The binder, a 113-residue nanobody, covered a surface of strands and loops on a DUF4879 domain-containing protein from Pseudoalteromonas. The patch took in the target's N-terminal strand, the polar loop after it, a few aromatic and aliphatic side chains, and a second loop flanked by arginines.

Target sequence: MVRSQQGGDQTILAGDFSTGSTNHGGSYLFVYAWQVGYGNPNNATMNGLSKSAALREARCGSNLHRCQAGETVTGWLYGWDFTGQSAGQVKASANSVASPFGYWSDSLYIN

Starting binder: DVQLQASGGGSVQAGGSLRLSCVASQNLFDFLSTGWYRQVPGSQRERVALIFDDRTNYAGSVEGRFTISRDNAKNSIYLQMNNLKPEDSAVYYCRALDPPTYWGQGTQVTVSS

Here is the predicted structure of the unmutated complex.
């Protein structure tokens, strides 16, 4: 998901490589990713800028909703703050910390 | 399942005001954002206002006239609509983003010239 003052909240579907006709920018720009399973986020990059995750939140259930008390964690929500950036490629990744151990990455062009 | 119940729609003259309410079945902090969208027949739903964390977001066409607010104790969001114009006539939907996205049933707003 991409969130900005100009574009509002835009859900990014699997297979999407850009924000399409929606422009993002203004007084804030945030990028979110959901990871199924257990992991830790790496720095994300946009326009040569590297940022650590500003948000790492446990998620529960098959839809990765916010956990209620006593629920078993099934994934994570990561967020990166790219406020001040305009159009460009964002790249994000994380490592799995449970079996099977691995690495995932994704990229998105933000208009 | 998340339930969203919107209310407060009606008919007003241009320049008038309305206040929309939306009650959620769970805590509003459980959502990444909550807000209002509107739709006229034959068009897609368009963003009106969002609220998330301590921030608000408005479509340019309503900024300065509409105010979104939140009451977490009542699991409710509100839309204060002032200086209404005929082009504000639409069905207004409350929305909550988790994932997935949840929609209320909508409430009709009609502004006469």
């Amino acid at each position: 998901m991409v969130r900005s003052q100009q574009g509002g909240d835009q859900t990014i579907l699997a297979g999407d490589f850009s924000t399409g006709s929606t422009n993002h920018g203004g007084s804030y720009l945030f990028v979110y990713a959901w990871q199924v399973g257990y992991g830790n986020p790496n720095n994300a990059t946009m326009n040569g800028l590297s940022k650590s995750a500003a948000l790492r939140e446990a998620r529960c259930g098959s839809n990765l909703h916010r956990c209620q008390a006593g629920e078993t964690v099934t994934g994570w929500l990561y967020g990166w703050d790219f406020t001040g950036q305009s159009a460009g490629q964002v790249k994000a990744s994380a490592n799995s910390v449970a079996s099977p151990f691995g690495y995932w990455s994704d990229s998105l062009y933000i208009n | 399942d998340v339930q969203l119940q919107a209310s407060g729609g009606g008919s007003v003259q241009a320049g008038g005001s309305l206040r929309l309410s939306c009650v959620a079945s769970q805590n509003l902090f459980d959502f990444l954002s909550t807000g209002w969208y509107r739709q006229v027949p034959g068009s897609q739903r368009e963003r009106v206002a969002l609220i998330f964390d301590d921030r608000t977001n408005y479509a340019g066409s309503v900024e300065g006239r509409f105010t979104i607010s939140r009451d977490n104790a009542k699991n409710s969001i509100y839309l204060q609509m002032n200086n209404l114009k005929p082009e504000d006539s639409a069905v207004y939907y409350c929305r909550a983003l988790d994932p997935p996205t949840y929609w209320g049933q909508g409430t009709q707003v009609t502004v006469s010239s």

At the start, L32 in the binder's CDR1 lay against target W34 and L77 and made a backbone hydrogen bond to target R3. CDR2 gathered around target Y28 and the N-terminal segment, helped by framework residue R47, while CDR3 reached from target M1 to R59, N63 and H65.

Each design below was one binder mutation in the parent sequence, meaning the best sequence up to that point. All structures and binding effects were predicted by computation, and none was measured.

## Design 1: D30→M

Binder D30, in CDR1, only grazed target R66. With D30→M, the predicted affinity for the target fell, and the mutation was dropped. The variant could not be placed reliably on the target. A small polar residue may have suited this edge of the interface better than a long, greasy one.

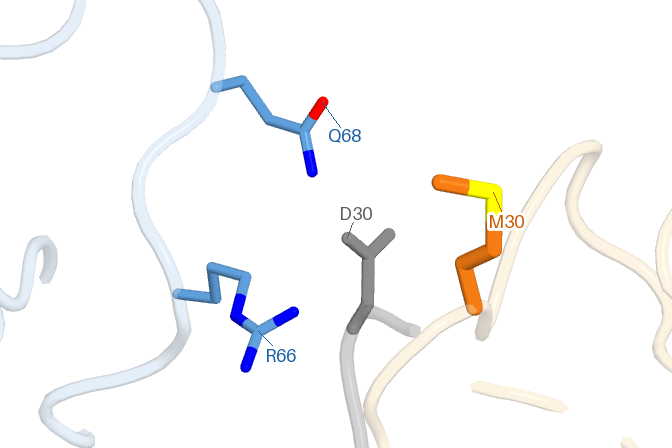
D30→M laid onto the parent's pose, with the old side chain gray, the new one orange, and target R66 and Q68 blue. Dashes in these pictures mark polar contacts in a single prediction; some don't hold up in repeat predictions, and the text doesn't count them.

## Design 2: F29→R

Next door, binder F29 made a backbone hydrogen bond to target R66. The computed reading of F29→R was a probable gain in affinity, and the variant became the parent sequence. Arginine kept the same bond and added none, so the contacts did not explain the gain.

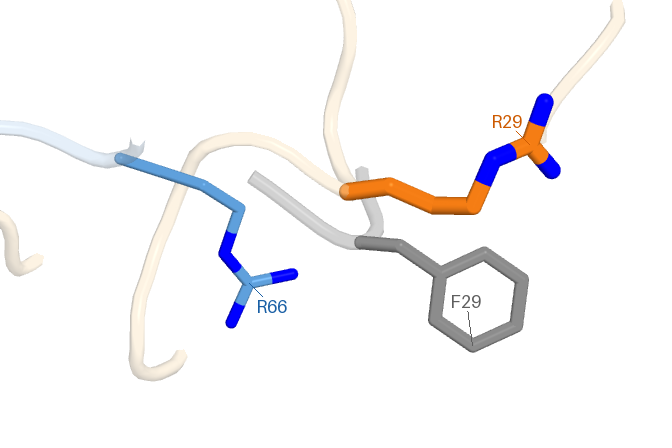
F29→R beside target R66.

## Design 3: N57→D

In CDR2, binder N57 hydrogen-bonded to target Y28 and to the backbone of target S4 and Q5. The predicted verdict on N57→D was strongly detrimental, and asparagine stayed. No dependable pose emerged. An amide can both donate and accept hydrogen bonds, whereas a carboxylate only accepts, so aspartate probably failed to satisfy the target backbone.

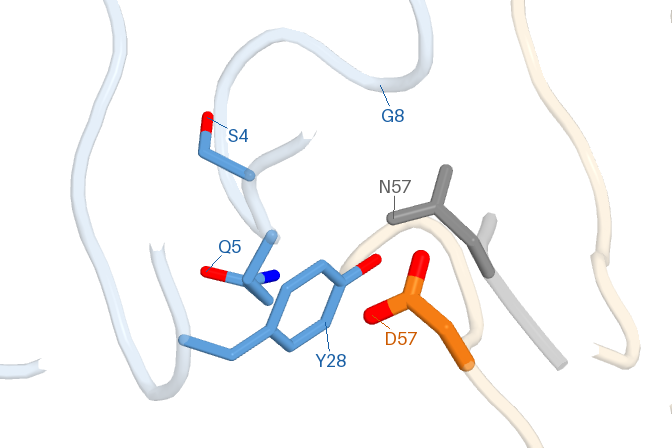
N57→D among target S4, Q5, G8 and Y28.

## Design 4: F52→Y

The ring of binder F52, also in CDR2, rested against target R3 and Y28. With F52→Y, the modelled affinity stayed about where it was, and the parent sequence kept phenylalanine. Tyrosine preserved both contacts and reached target D9, forming a hydrogen bond. That bond may only have repaid the cost of stripping water from the two polar groups.

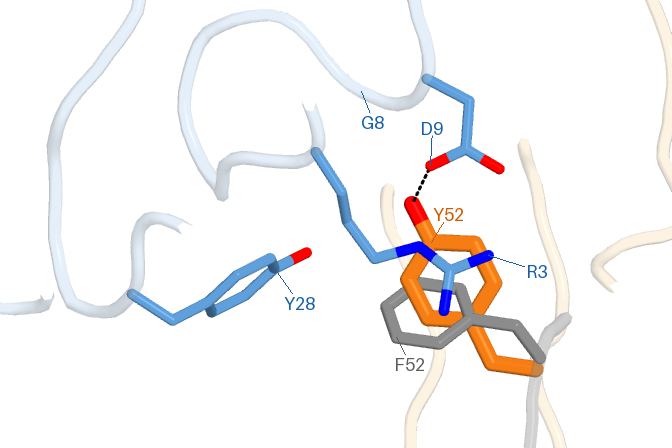
F52→Y with target R3, G8, D9 and Y28.

## Design 5: D98→Y

In this parent sequence, D98 of CDR3 made only light contact with target R59, H65 and R66. The prediction for D98→Y pointed to a large loss in affinity, so it was set aside. The model found no convincing complex. A bulky neutral ring was plausibly a poor replacement for an acid beside two target arginines.

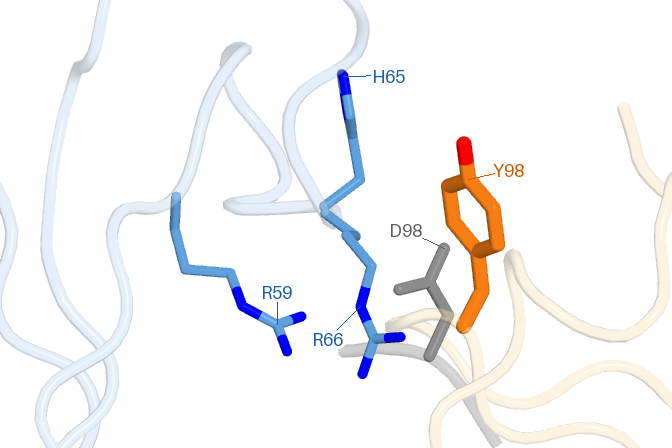
D98→Y laid onto the parent's pose, near target R59, H65 and R66.

## Design 6: P100→R

Further along CDR3, binder P100 sat against target N63. The P100→R variant was computed to be beneficial and became the parent sequence, with R29 retained. Arginine lay against the same target residue, leaving the cause unclear. Removing proline's backbone constraint may have let the loop settle more comfortably.

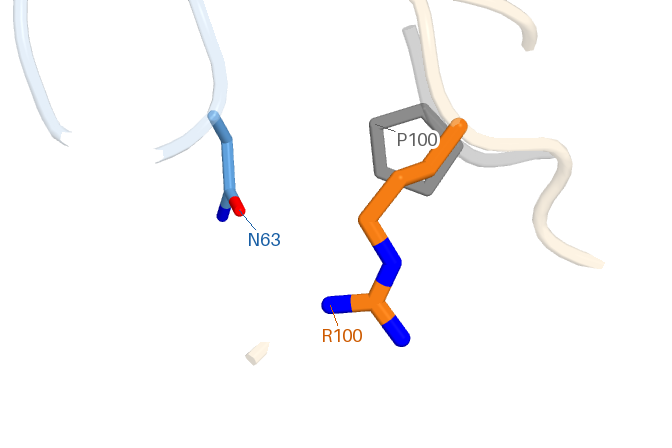
P100→R beside target N63.

## Design 7: N57→D alongside R100

Binder N57 still bonded to target Y28 and the backbone of target S4 and Q5. With N57→D in this background, predicted affinity fell, and the mutation was again discarded.

Aspartate held on to target Y28 but lost both backbone bonds. Binder L50 also left target G8 and D9, binder R47 moved its hydrogen bond from the backbone of target Q6 to that of Q5, and binder R95 gained a salt bridge to target D9. The new ion pair apparently could not make up for the disturbed grip on the N-terminal segment.

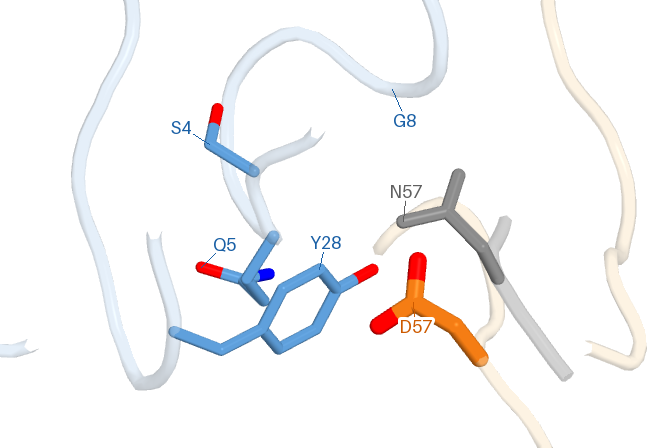
N57→D with target S4, Q5, G8 and Y28.

## Design 8: N57→Q

The same binder asparagine, bonded to target S4, Q5 and Y28, was next lengthened by one methylene. The modelled reading of N57→Q was a steep loss in affinity, and N57 remained. No trustworthy pose was obtained. Since glutamine kept the amide and aspartate had kept the length, the site seemed to require both together.

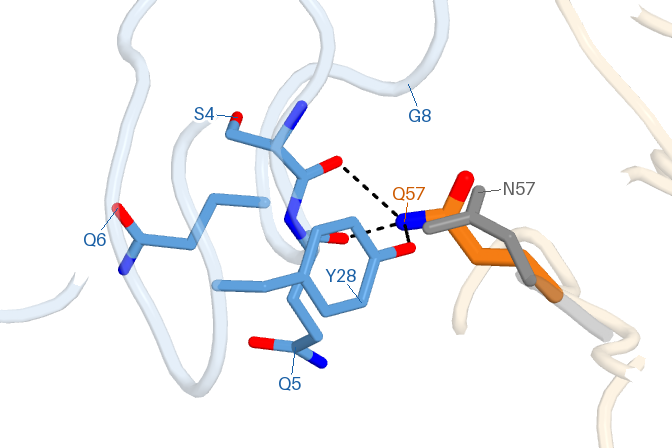
N57→Q among target S4, Q5, Q6, G8 and Y28.

## Design 9: D98→E

In the current parent sequence, binder D98 formed a salt bridge with target R59. The predicted verdict on D98→E was inconsequential, so aspartate stayed. Glutamate traded the salt bridge for a backbone hydrogen bond to target R59 and contact with target H65, perhaps an even exchange. The position appeared to accommodate either acid much better than tyrosine.

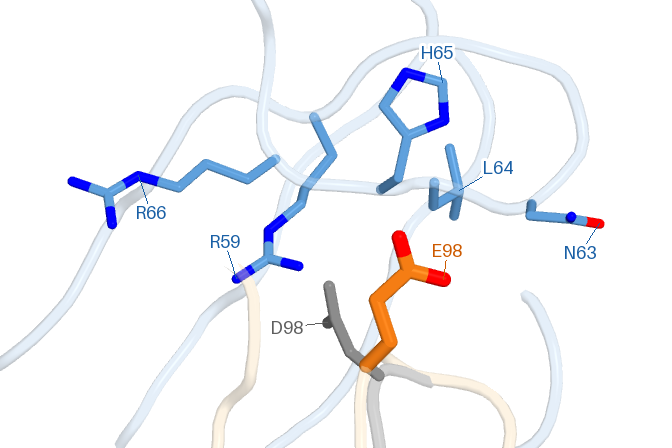
D98→E with target R59, N63, L64, H65 and R66.

## Design 10: L97→R

Binder L97, in CDR3, brushed target M1, D9 and T11. With L97→R, the computed affinity fell sharply, and leucine was kept. The variant had no reliable bound position. Even with target D9 nearby, there may have been too little room or water for a long charged side chain.

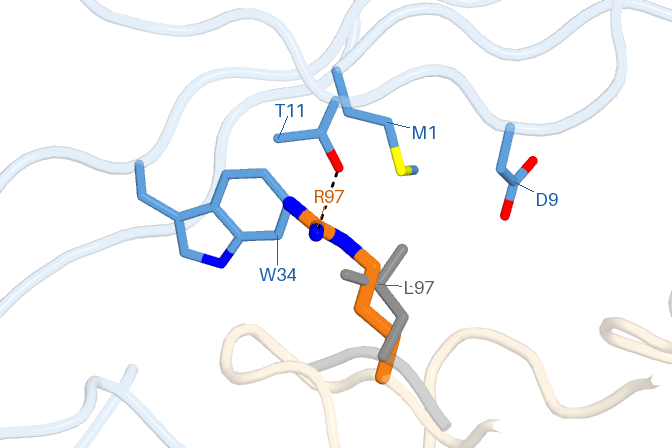
L97→R near target M1, D9, T11 and W34.

## Design 11: D30→N

Binder D30 lay just within reach of target R66 and Q68. For D30→N, the prediction was probably no real difference, and the parent sequence stood. Asparagine made the same glancing contacts, while binder L97 settled against target M1. Read beside the methionine result, this suggested that small size and polarity mattered more here than charge.

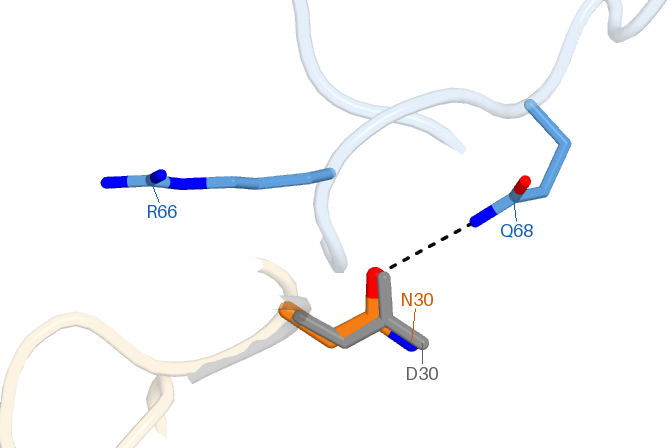
D30→N beside target R66 and Q68.

## Design 12: D53→K

In CDR2, binder D53 made marginal contact with target R3. The D53→K variant was predicted to be highly detrimental and was not carried forward. It yielded no credible pose. Reversing the charge probably turned an attraction to the target arginine into repulsion, an effect that needs little direct contact.

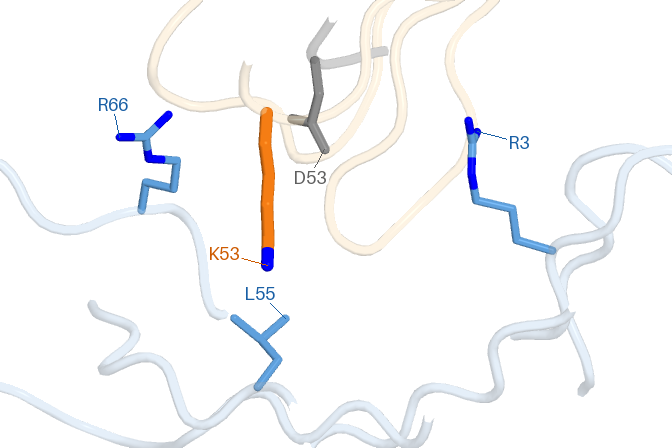
D53→K with target R3, L55 and R66.

## Design 13: S33→Y

Binder S33, in CDR1, hydrogen-bonded to target D9. With S33→Y, the expected affinity dropped a long way, so serine remained. The complex could not be modelled with confidence. Tyrosine also carries a hydroxyl, but at the far end of a large ring that likely did not fit in serine's space.

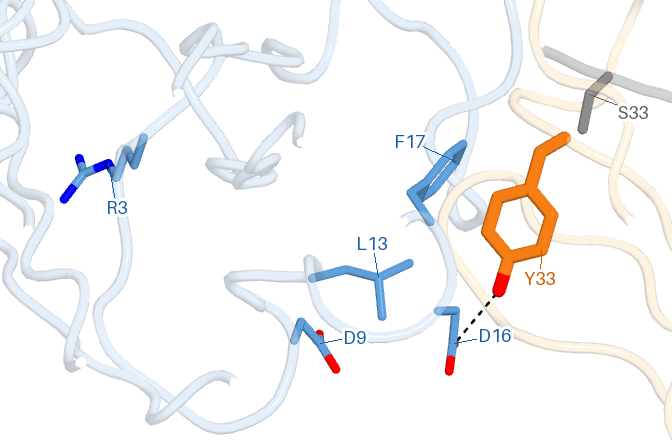
S33→Y among target R3, D9, L13, D16 and F17.

## Design 14: L50→K

Binder L50, in CDR2, leaned on target G8 and D9. The computed reading of L50→K was a heavy loss in affinity, leaving the parent sequence unchanged. No clear binding arrangement emerged. Leucine probably supplied a snug nonpolar surface for the target loop, where burying a charge would be costly.

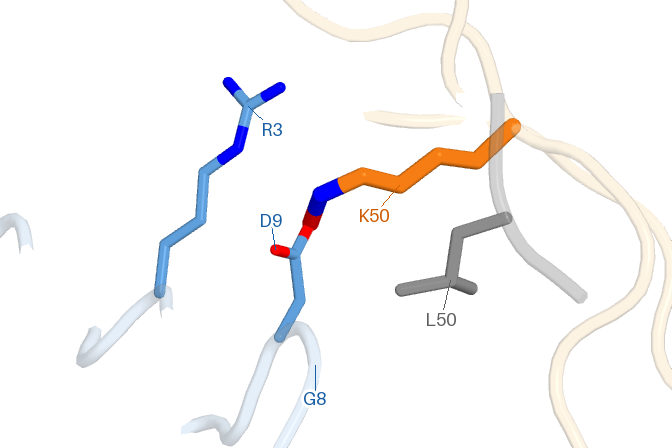
L50→K near target R3, G8 and D9.

## Design 15: P99→R

Binder P99, in CDR3, nestled against target W34, N63 and L64. The predicted verdict on P99→R was beneficial, and it joined R29 and R100 in the parent sequence.

Arginine stayed against target W34 and L64 but gave up N63. Elsewhere in CDR3, R95 gained a hydrogen bond to the backbone of target D9, L97 closed on target M1, and T101 bonded to target T11. Replacing proline may therefore have helped by letting the whole loop fit more closely.

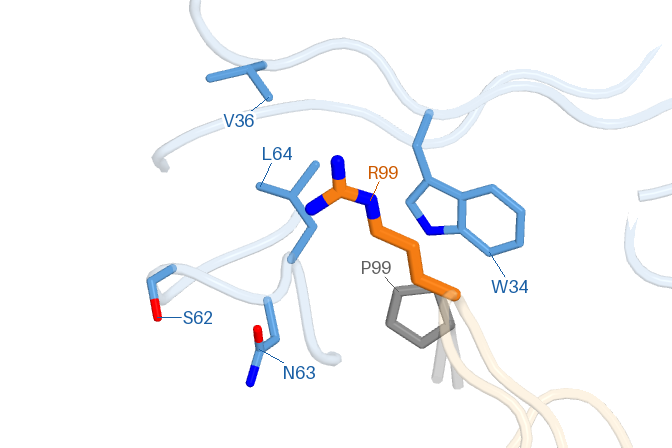
P99→R with target W34, V36, S62, N63 and L64.

## Design 16: L50→R

Binder L50 still rested on target G8 and D9. With L50→R, the predicted affinity fell steeply, and the mutation was rejected.

Arginine kept contact with target G8, formed a salt bridge to target D9 and hydrogen-bonded to target Y28, but it also brought its positive charge close to target R3. Meanwhile, binder L32 lost target M1, binder R55 lost target Y28, and binder N57 lost its bond to the backbone of target Q5. Repulsion and displaced neighbours probably outweighed the new bonds, and lysine may have met similar trouble.

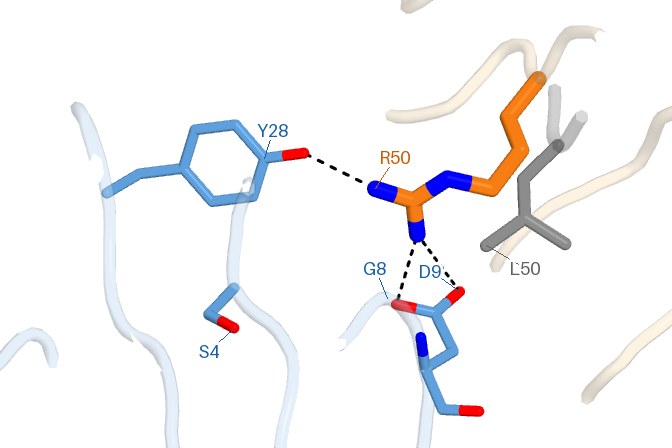
L50→R among target S4, G8, D9 and Y28.

## What the target wanted from a binder

The best sequence was design 15, carrying F29→R, P99→R and P100→R: DVQLQASGGGSVQAGGSLRLSCVASQNLRDFLSTGWYRQVPGSQRERVALIFDDRTNYAGSVEGRFTISRDNAKNSIYLQMNNLKPEDSAVYYCRALDRRTYWGQGTQVTVSS

It was predicted to bind far better than the starting nanobody, with moderate confidence in the modelled interface.

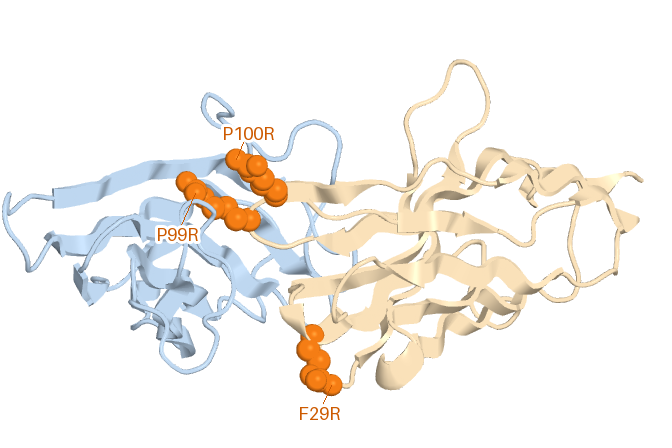
The whole final complex, with the target pale blue, the binder pale orange, and the side chains changed by F29→R, P99→R and P100→R as orange spheres.

The predictions favored a close fit around the target's N-terminal segment: a small hydroxyl at binder position 33 for target D9, leucine at 50 against target G8 and D9, and asparagine at 57 linking the target backbone to target Y28. Either phenylalanine or tyrosine served at 52. Binder L32, R47 and R55 also carried contacts, as did R95 and T101 by the end, but none of these was varied.

In the binder's CDR3, the predictions favored leucine at 97, an acid at 98 near target R59, and arginine over proline at 99 and 100, with R100 finally hydrogen-bonding to target N63. Whether arginine itself or the removal of proline helped remained unresolved. In CDR1, they preferred arginine to phenylalanine at 29, and a small polar residue at 30.

They disfavored bulky rings at binder positions 33 and 98, a change of length or charge at 57, and positive side chains at 50, 53 and 97, even where a salt bridge to target D9 was within reach.